# Fitting a minibinder to the shell protein PduB

Our target is a circularly permuted BMC domain of PduB, a bacterial microcompartment shell protein from Limosilactobacillus reuteri. The site is a largely hydrophobic stretch of strands, bordered by a helix and by charged loops.

Target sequence: FVGASEIGDTIGMVIPRVDQQLLDKLHVTKQYKTLGILSDRTGAGPQIMAMDEGIKATNMECIDVEWPRDTKGGGGHGCLIIIGGDDPADARQAIRVALDNLHRTFGDVYNA

Starting minibinder, 94 residues: SDNFSEPLGDMLYKMKVVIMAFFRTLARIIAEEKPESEFTPAEQKAYDFRQNVDIDKVTIKDLKKLYDEQADLIVKYLGEENKESMKKMLNRIN

Modelled complex:
Amino acid sequence: FVGASEIGDTIGMVIPRVDQQLLDKLHVTKQYKTLGILSDRTGAGPQIMAMDEGIKATNMECIDVEWPRDTKGGGGHGCLIIIGGDDPADARQAIRVALDNLHRTFGDVYNA
Amino acid sequence: SDNFSEPLGDMLYKMKVVIMAFFRTLARIIAEEKPESEFTPAEQKAYDFRQNVDIDKVTIKDLKKLYDEQADLIVKYLGEENKESMKKMLNRIN
């Protein structure tokens, strides 16, 4: 049961003052001053729903969602969601909302 | 058609890009705080990372070593939460 061993290993990170040269490697042409990063080892569905709640609470935009779309490699590496915006405080709020959502989702499943 | 192993490879590549962007942000912030003549050896190494834009020339092992060397600077300029999140990211990509 992979999910149980990965509760609490969720990544929420804010990168202020981000470098456009590396944004080009992500195929992001719009200029963003700040990136928010969400990654958890659970499935992509819960992470997308969690980040959607965070985006709706802020002015951040979804830049990318990446996950293995087959059975060969998804369970150990999870999903990676990248959001962009200008204000680091906005990014922190979006990440906080998403992390709280994931905690409610998986805390309820494993504590029930 | 997609190779099913390539979606995992794409995610790991993008995680590596994010990690590199993080350290380039640190380098930029350090250089705005004081002149290079005042850098400690750790600050000089963090600043020198600004030159790295080629994803294939920097290894995950290099980034883990850089993290270990720069942890105090990460806390100082980017906060404890970002230090902890970067540690998790580096362990995840391993």
């Amino acid at each position: 049961f992979v999910g149980a061993s990965e509760i609490g290993d969720t990544i929420g990170m804010v990168i202020p003052r981000v470098d456009q040269q590396l944004l080009d490697k992500l195929h992001v042409t719009k200029q963003y001053k700040t990136l928010g990063i969400l990654s958890d080892r659970t499935g992509a569905g819960p992470q997308i729903m969690a980040m959607d709640e965070g985006i709706k609470a802020t002015n951040m935009e979804c830049i990318d969602v990446e996950w293995p779309r087959d059975t060969k490699g998804g369970g150990g590496h999870g999903c990676l969601i990248i959001i962009g915006g200008d204000d680091p405080a906005d990014a922190r709020q979006a990440i906080r909302v998403a992390l709280d959502n994931l905690h409610r989702t998986f805390g309820d499943v494993y504590n029930a | 058609s997609d190779n099913f192993s390539e979606p995992l490879g794409d995610m790991l590549y993008k995680m590596k890009v994010v990690i590199m962007a993080f350290f380039r942000t640190l380098a930029r912030i350090i250089a705005e705080e004081k002149p290079e003549s005042e850098f400690t050896p750790a600050e000089q190494k963090a600043y020198d990372f600004r030159q790295n834009v080629d994803i294939d020339k920097v290894t995950i092992k290099d980034l883990k070593k850089l993290y270990d060397e720069q942890a105090d600077l990460i806390v100082k300029y980017l906060g404890e939460e970002n230090k902890e999140s970067m540690k998790k990211m580096l362990n995840r990509i391993n």

The binder's first helix lies across target Ile37 and Leu80, beside Leu22 and Leu26 of the target helix. Its fourth helix follows the target strand from Ile11 to Val14. Every structure and outcome here is computed, and none has been measured.

## Trial 1: K14W/L78K/R92S

We begin with binder Lys14, which pairs with target Asp64 and Glu66. Binder Leu78 touches target Pro16, and binder Arg92 bonds to target Asp9 and Ser39. With all three replaced, the predicted result is a far looser binder than the start.

No reliable pose emerges. Lost salt bridges are a plausible cause, but we cannot separate the mutations.

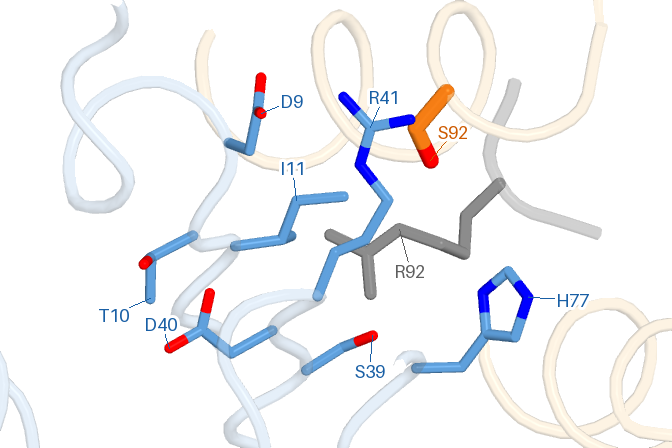
Binder R92S near target Asp9 and Ser39, with the old side chain gray, the new one orange and target residues blue. Here and below, any dashes link polar atoms that lie close in one sampled model; a bond that most other predictions lack is treated as absent in the text.

## Trial 2: V18I/R24K/I55V

Binder Val18 rests on target Ile37, binder Arg24 bonds to target Asp19 and Gln21, and binder Ile55 meets target Lys25 from a loop. Against the start, these mutations are predicted to make a better binder, and we carry them forward.

Ile18 now also reaches target Leu80 and Ile82, Lys24 keeps the salt bridge, and Val55 keeps the loop contact. Fuller hydrophobic packing may explain the gain, though no mutation is tested alone.

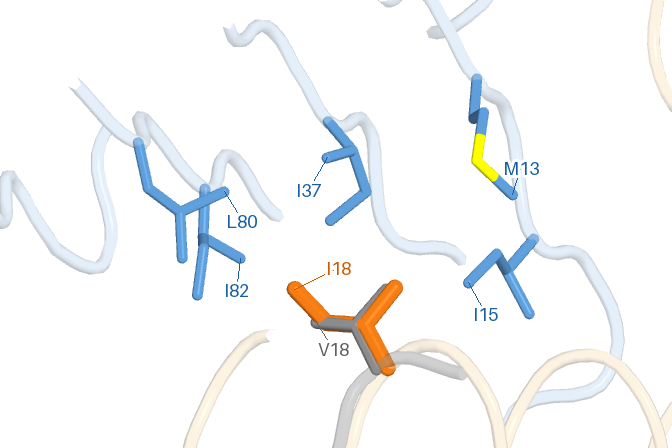
Binder V18I among target Ile37, Leu80 and Ile82.

## Trial 3: T25S

Binder Thr25, in the first helix, hydrogen-bonds to the backbone of target Pro16 and Arg17. With serine in place, predicted binding is about the same as for the best design so far, so threonine stays.

Serine keeps the Pro16 bond, suggesting that threonine's methyl group is dispensable.

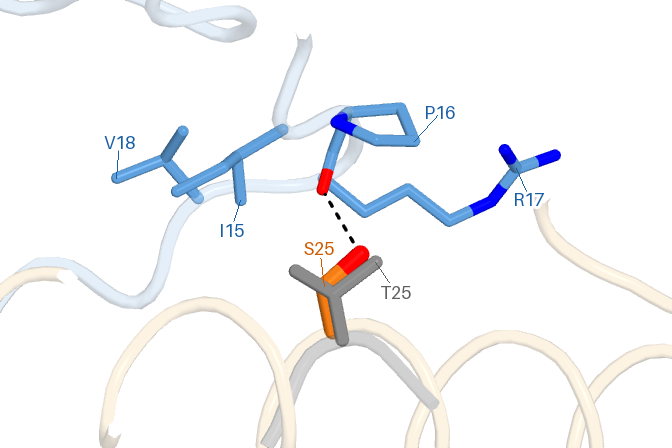
Binder T25S beside target Pro16 and Arg17.

## Trial 4: T25Y

Now the same backbone-bonding threonine becomes tyrosine. This slightly weakens predicted affinity.

Tyrosine touches target Pro16 without either hydrogen bond, and binder Arg28 loses its salt bridge to target Asp19. The ring probably holds its hydroxyl too far out for this backbone edge.

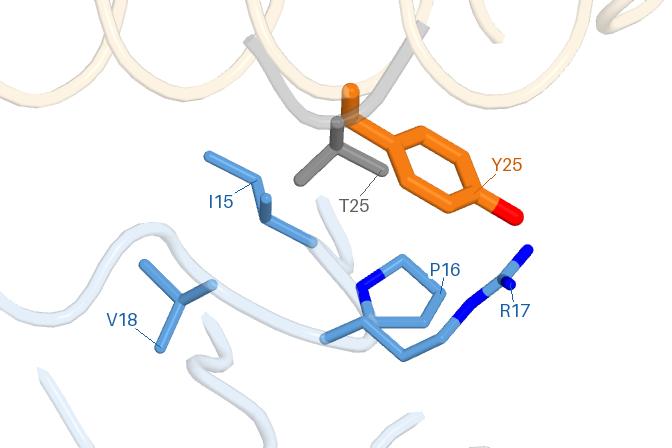
Binder T25Y beside target Pro16 and Arg17.

## Trial 5: M11I

Binder Met11, in the first helix, nestles among target Glu66, Pro68, His77, Cys79 and Leu80. When we evaluate isoleucine there, the modelled binder is looser than the best design so far.

Isoleucine keeps those neighbors, but binder Met15 and Phe22 lose touch with target Leu80 and Met13, respectively. A branched side chain may seat the helix less well than flexible methionine.

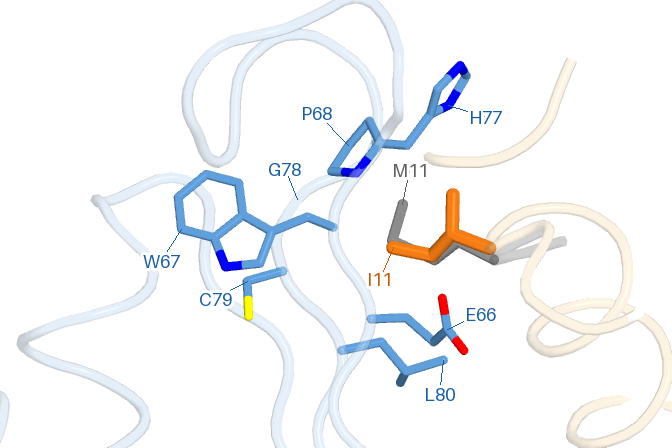
Binder M11I among target Glu66, Pro68, His77 and Leu80.

## Trial 6: M11F/A21I/R92F

Here binder Met11 changes in its pocket, along with Ala21, which only grazes target Leu22, and Arg92, the partner of target Asp9. The trio is predicted to leave a slightly poorer binder.

Phe11 loses target His77 and Cys79, and Phe92 trades its polar bonds for contact with target Pro68 and His77. Ile21 reaches target Leu22, Leu23 and Leu26, which may offset some of the cost.

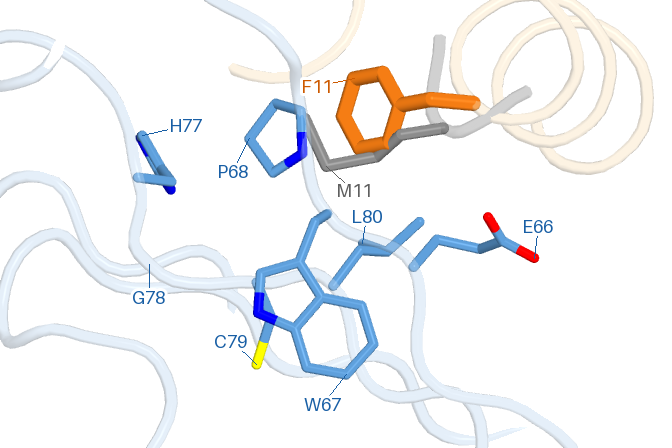
Binder M11F among target Trp67, Pro68 and Leu80.

## Trial 7: K24W

Binder Lys24 lies against target Leu22 and pairs with target Asp19. With tryptophan in place, computed binding is far weaker than for the best design so far.

The ring touches both residues and target Gln21 but cannot form a salt bridge, and binder Thr25 loses its hold on target Pro16. Bulk that disturbs neighboring contacts probably compounds the lost charge.

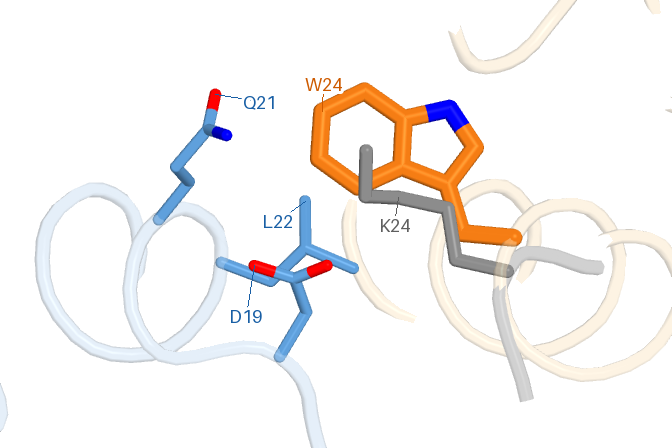
Binder K24W beside target Asp19, Gln21 and Leu22.

## Trial 8: L8Y/S85I/R92Q

Binder Leu8 touches target Pro68 and His77, binder Ser85 bonds to the backbone of target Gly12, and binder Arg92 pairs with target Asp9. Changing all three greatly weakens predicted affinity.

Tyr8 keeps the same partners, Ile85 loses the backbone bond, and Gln92 retains hydrogen bonds without the salt bridge. Binder Lys24 also parts from target Asp19, so several polar losses may be adding up.

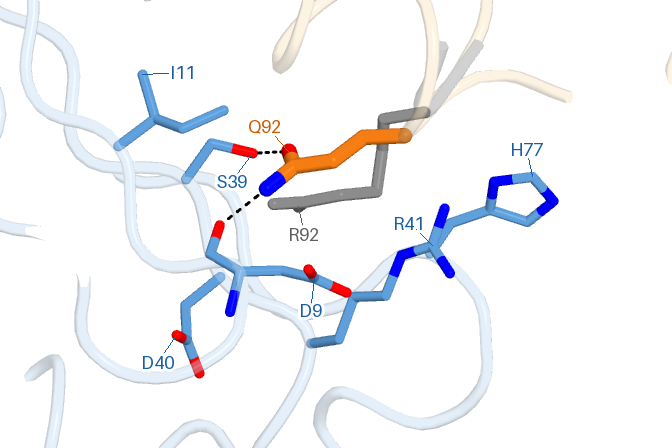
Binder R92Q near target Asp9, Ser39 and His77.

## Trial 9: M11I/R28E/V53A

The pocket mutation M11I returns with changes to binder Arg28, which pairs with target Asp19, and binder Val53, which touches target Gln21. The resulting binder is expected to be looser than the best design so far.

Glu28 finds a salt bridge with target Arg17, Ala53 makes no lasting contact, and Ile11 loses target Pro68 and Cys79. M11I already costs something alone, so we cannot blame the charge reversal.

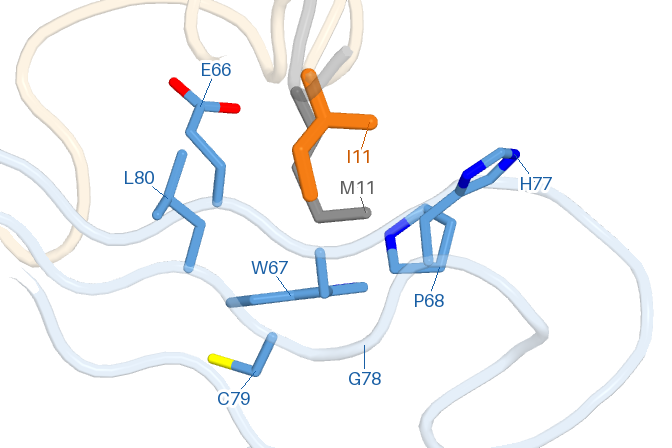
Binder M11I among target Glu66, Trp67, His77 and Leu80.

## Trial 10: R28S/V55I/R92F

Binder Arg28 and Arg92 pair with target Asp19 and Asp9, respectively, while binder Val55 meets target Lys25. Against the best design so far, these mutations are predicted to leave a far poorer binder.

The pose shifts. Ser28 has no steady partner, Phe92 lies against target Asp40 and Arg41, and Ile55 keeps the loop contact. Removing charged anchors from both helices together is a likely cause.

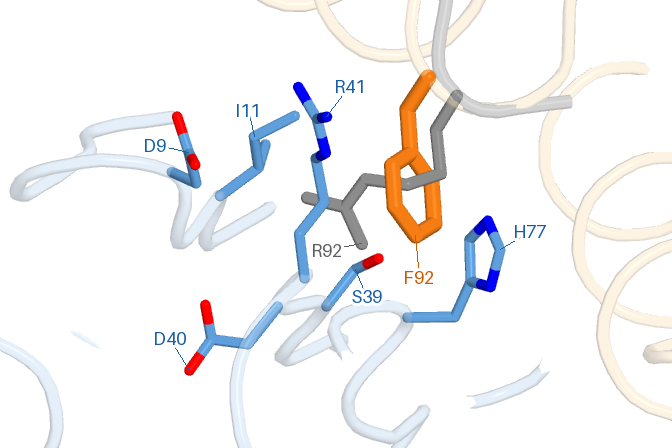
Binder R92F near target Asp9, Asp40 and Arg41.

## Trial 11: V17I/V53A/R92M

Binder Val17 touches target Leu22, Lys25 and Leu26, binder Val53 touches target Gln21, and binder Arg92 bonds to target Asp9 and Ser39. With the mutations in place, modelled binding is weaker.

Ile17 loses target Leu22, Ala53 loses its contact, and Met92 touches target Ile11 and Ser39 without polar bonds. Methionine seems to imitate only arginine's hydrocarbon stem, although the other mutations may contribute.

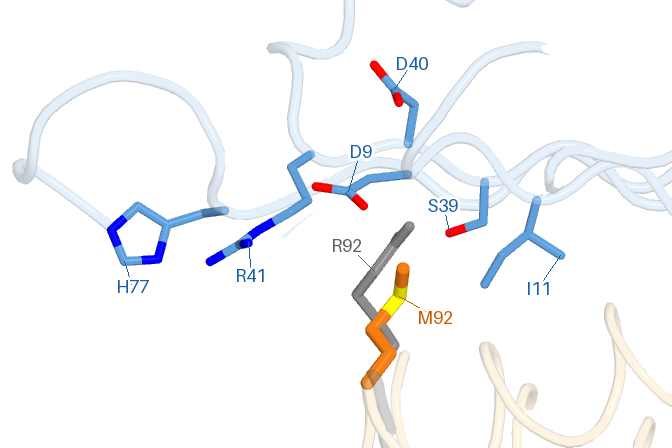
Binder R92M near target Asp9, Ile11 and Ser39.

## Trial 12: L8S/D10R/S85M

Binder Asp10 sits near the like charge of target Glu66. Binder Leu8 touches target Pro68 and His77, and binder Ser85 bonds to target Gly12. This set leaves predicted affinity about as it is, and we do not keep it.

Arg10 forms a salt bridge with Glu66, Ser8 disengages, and Met85 touches target Phe1, Ile11 and Met13 without the backbone bond. Gains and losses may cancel.

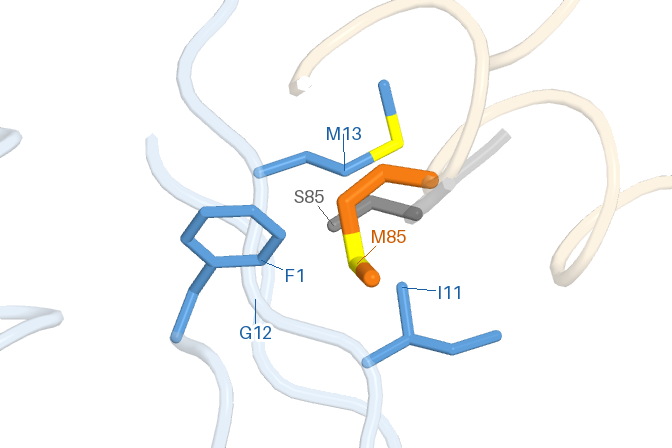
Binder S85M beside target Phe1, Ile11, Gly12 and Met13.

## Trial 13: D10R/M11I/R92Q

Next come binder Asp10 and Met11, both near target Glu66, and binder Arg92, at target Asp9. The resulting binder is predicted to be about as tight as the best design so far, which stays.

Arg10 pairs with Glu66, Ile11 loses target Leu80, and Gln92 hydrogen-bonds to target Asp9, Ser39 and His77. Since M11I alone is unfavorable, its companions apparently compensate, but we cannot say which.

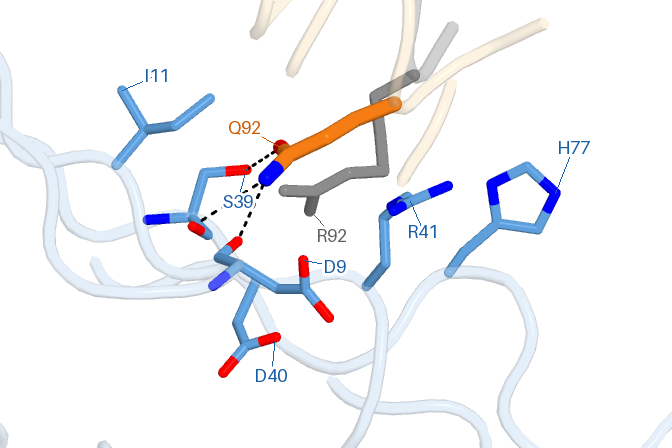
Binder R92Q among target Asp9, Ser39, Asp40 and Arg41.

## Trial 14: M11F

Now phenylalanine alone replaces binder Met11, in the pocket between target Pro68 and Leu80. It is predicted to leave a poorer binder.

The ring keeps most partners but loses target Cys79, and binder Arg92 loses its salt bridge with target Asp9. As with isoleucine, the pocket seems to care about shape as well as hydrophobicity.

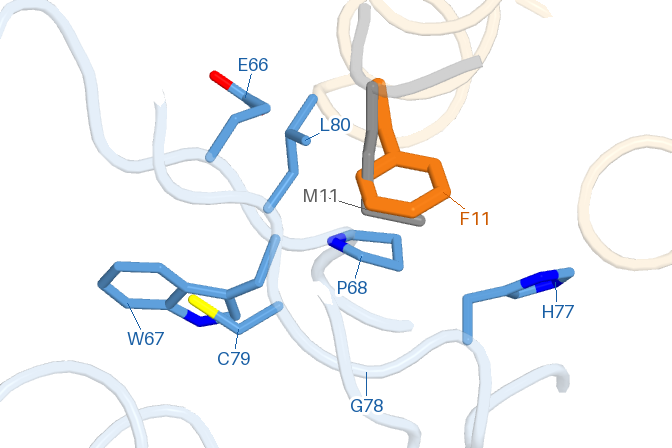
Binder M11F among target Pro68, His77, Cys79 and Leu80.

## Trial 15: A21I

Binder Ala21, in the first helix, scarcely reaches target Ile15, Val18 and Leu22. With isoleucine in place, predicted binding is slightly stronger than for the best design so far, and we keep it.

Ile21 meets target Leu22, Leu23, Leu26 and Leu35, apparently filling a hydrophobic gap. Binder Lys24 loses its salt bridge and binder Thr25 its bond to target Pro16, which may limit the gain.

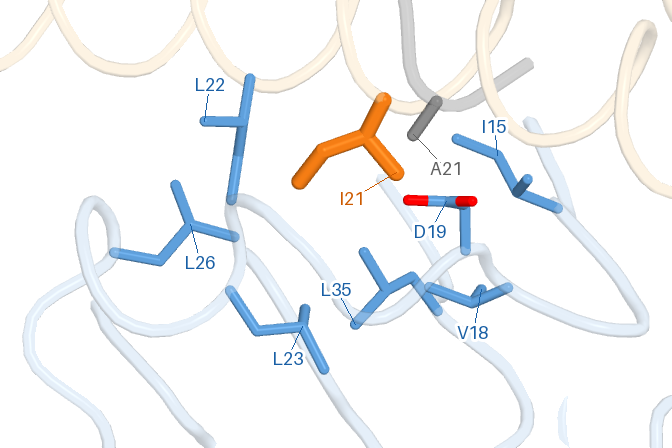
Binder A21I among target Leu22, Leu23, Leu26 and Leu35.

## Trial 16: F22A/T25S/R28K

In this updated design, binder Phe22 touches target Met13 and Ile15, while binder Thr25 and Arg28 bond to the target backbone at Asp19 and Val18, respectively. The mutations slightly improve predicted affinity, and all are carried forward.

Ala22 still touches target Ile15, Ser25 bonds to the backbone of target Pro16, and Lys28 lies along target Arg17. Binder Ile21 gains target Ile15 and Val18, so smaller neighbors may help it settle. The credit belongs to the group.

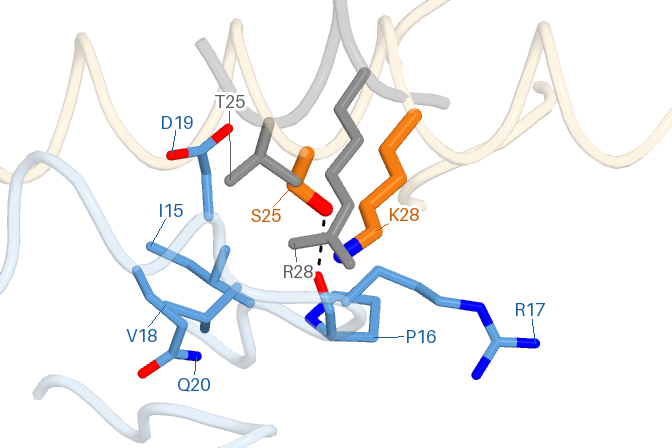
Binder T25S/R28K beside target Pro16, Arg17, Val18 and Asp19.

## Trial 17: D10R

Binder Asp10 still faces the negative charge of target Glu66. Evaluated alone, arginine gives a binder predicted to be about as tight as the best design so far, so aspartate stays.

Arg10 does form a salt bridge with Glu66, while binder Ile21 loses target Leu35. The contacts do not clearly explain why the better charge match brings no gain.

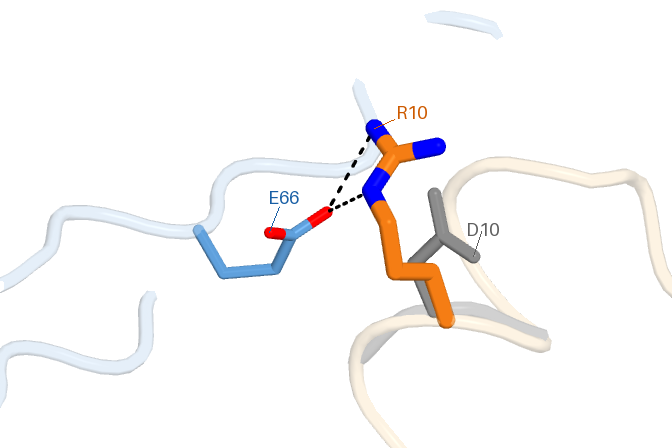
Binder D10R beside target Glu66.

## The resulting design: V18I/A21I/F22A/R24K/T25S/R28K/I55V

The overall best comes from trial 16 and includes the mutations of trials 2 and 15. It is predicted to bind far better than the start, with a confidently modelled interface.

Final sequence: SDNFSEPLGDMLYKMKVIIMIAFKSLAKIIAEEKPESEFTPAEQKAYDFRQNVDVDKVTIKDLKKLYDEQADLIVKYLGEENKESMKKMLNRIN

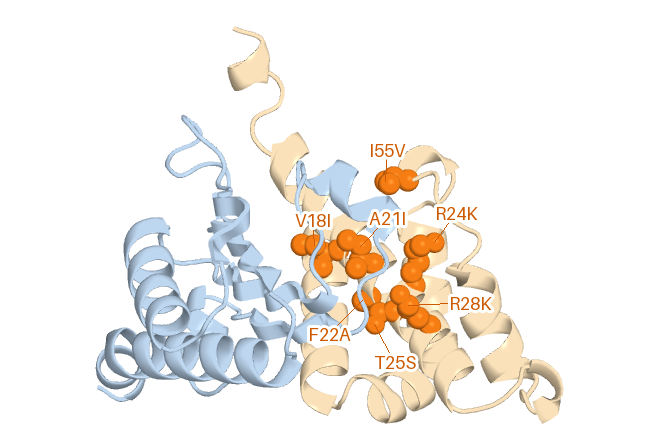
The whole final complex, with the target pale blue, the binder pale orange and side chains that differ from the start as orange spheres.

## What this target wants from a binder

The predictions favor a first helix with a well-fitted hydrophobic face: flexible Met11 between target Pro68 and Leu80, Ile18 over the target strands, and Ile21 against the target's leucines. Of these, only positions 11 and 21 are tested by single mutations.

Around that core, they favor polar partners. Binder Lys14 pairs with target Asp64 and Glu66, binder Lys24 with target Asp19, and binder Glu32 with target Arg17. Small hydroxyl side chains at binder positions 25 and 85 suit the target backbone. Binder Arg92 ties the fourth helix to target Asp9 and Ser39. No variant replacing it comes out ahead, though each carries other mutations and one with glutamine draws level.

The predictions argue against isoleucine or phenylalanine at binder position 11, against bulky rings at 25 and especially 24, and against removing several charged anchors together. They also show, at binder position 10, that a new salt bridge need not make a better design.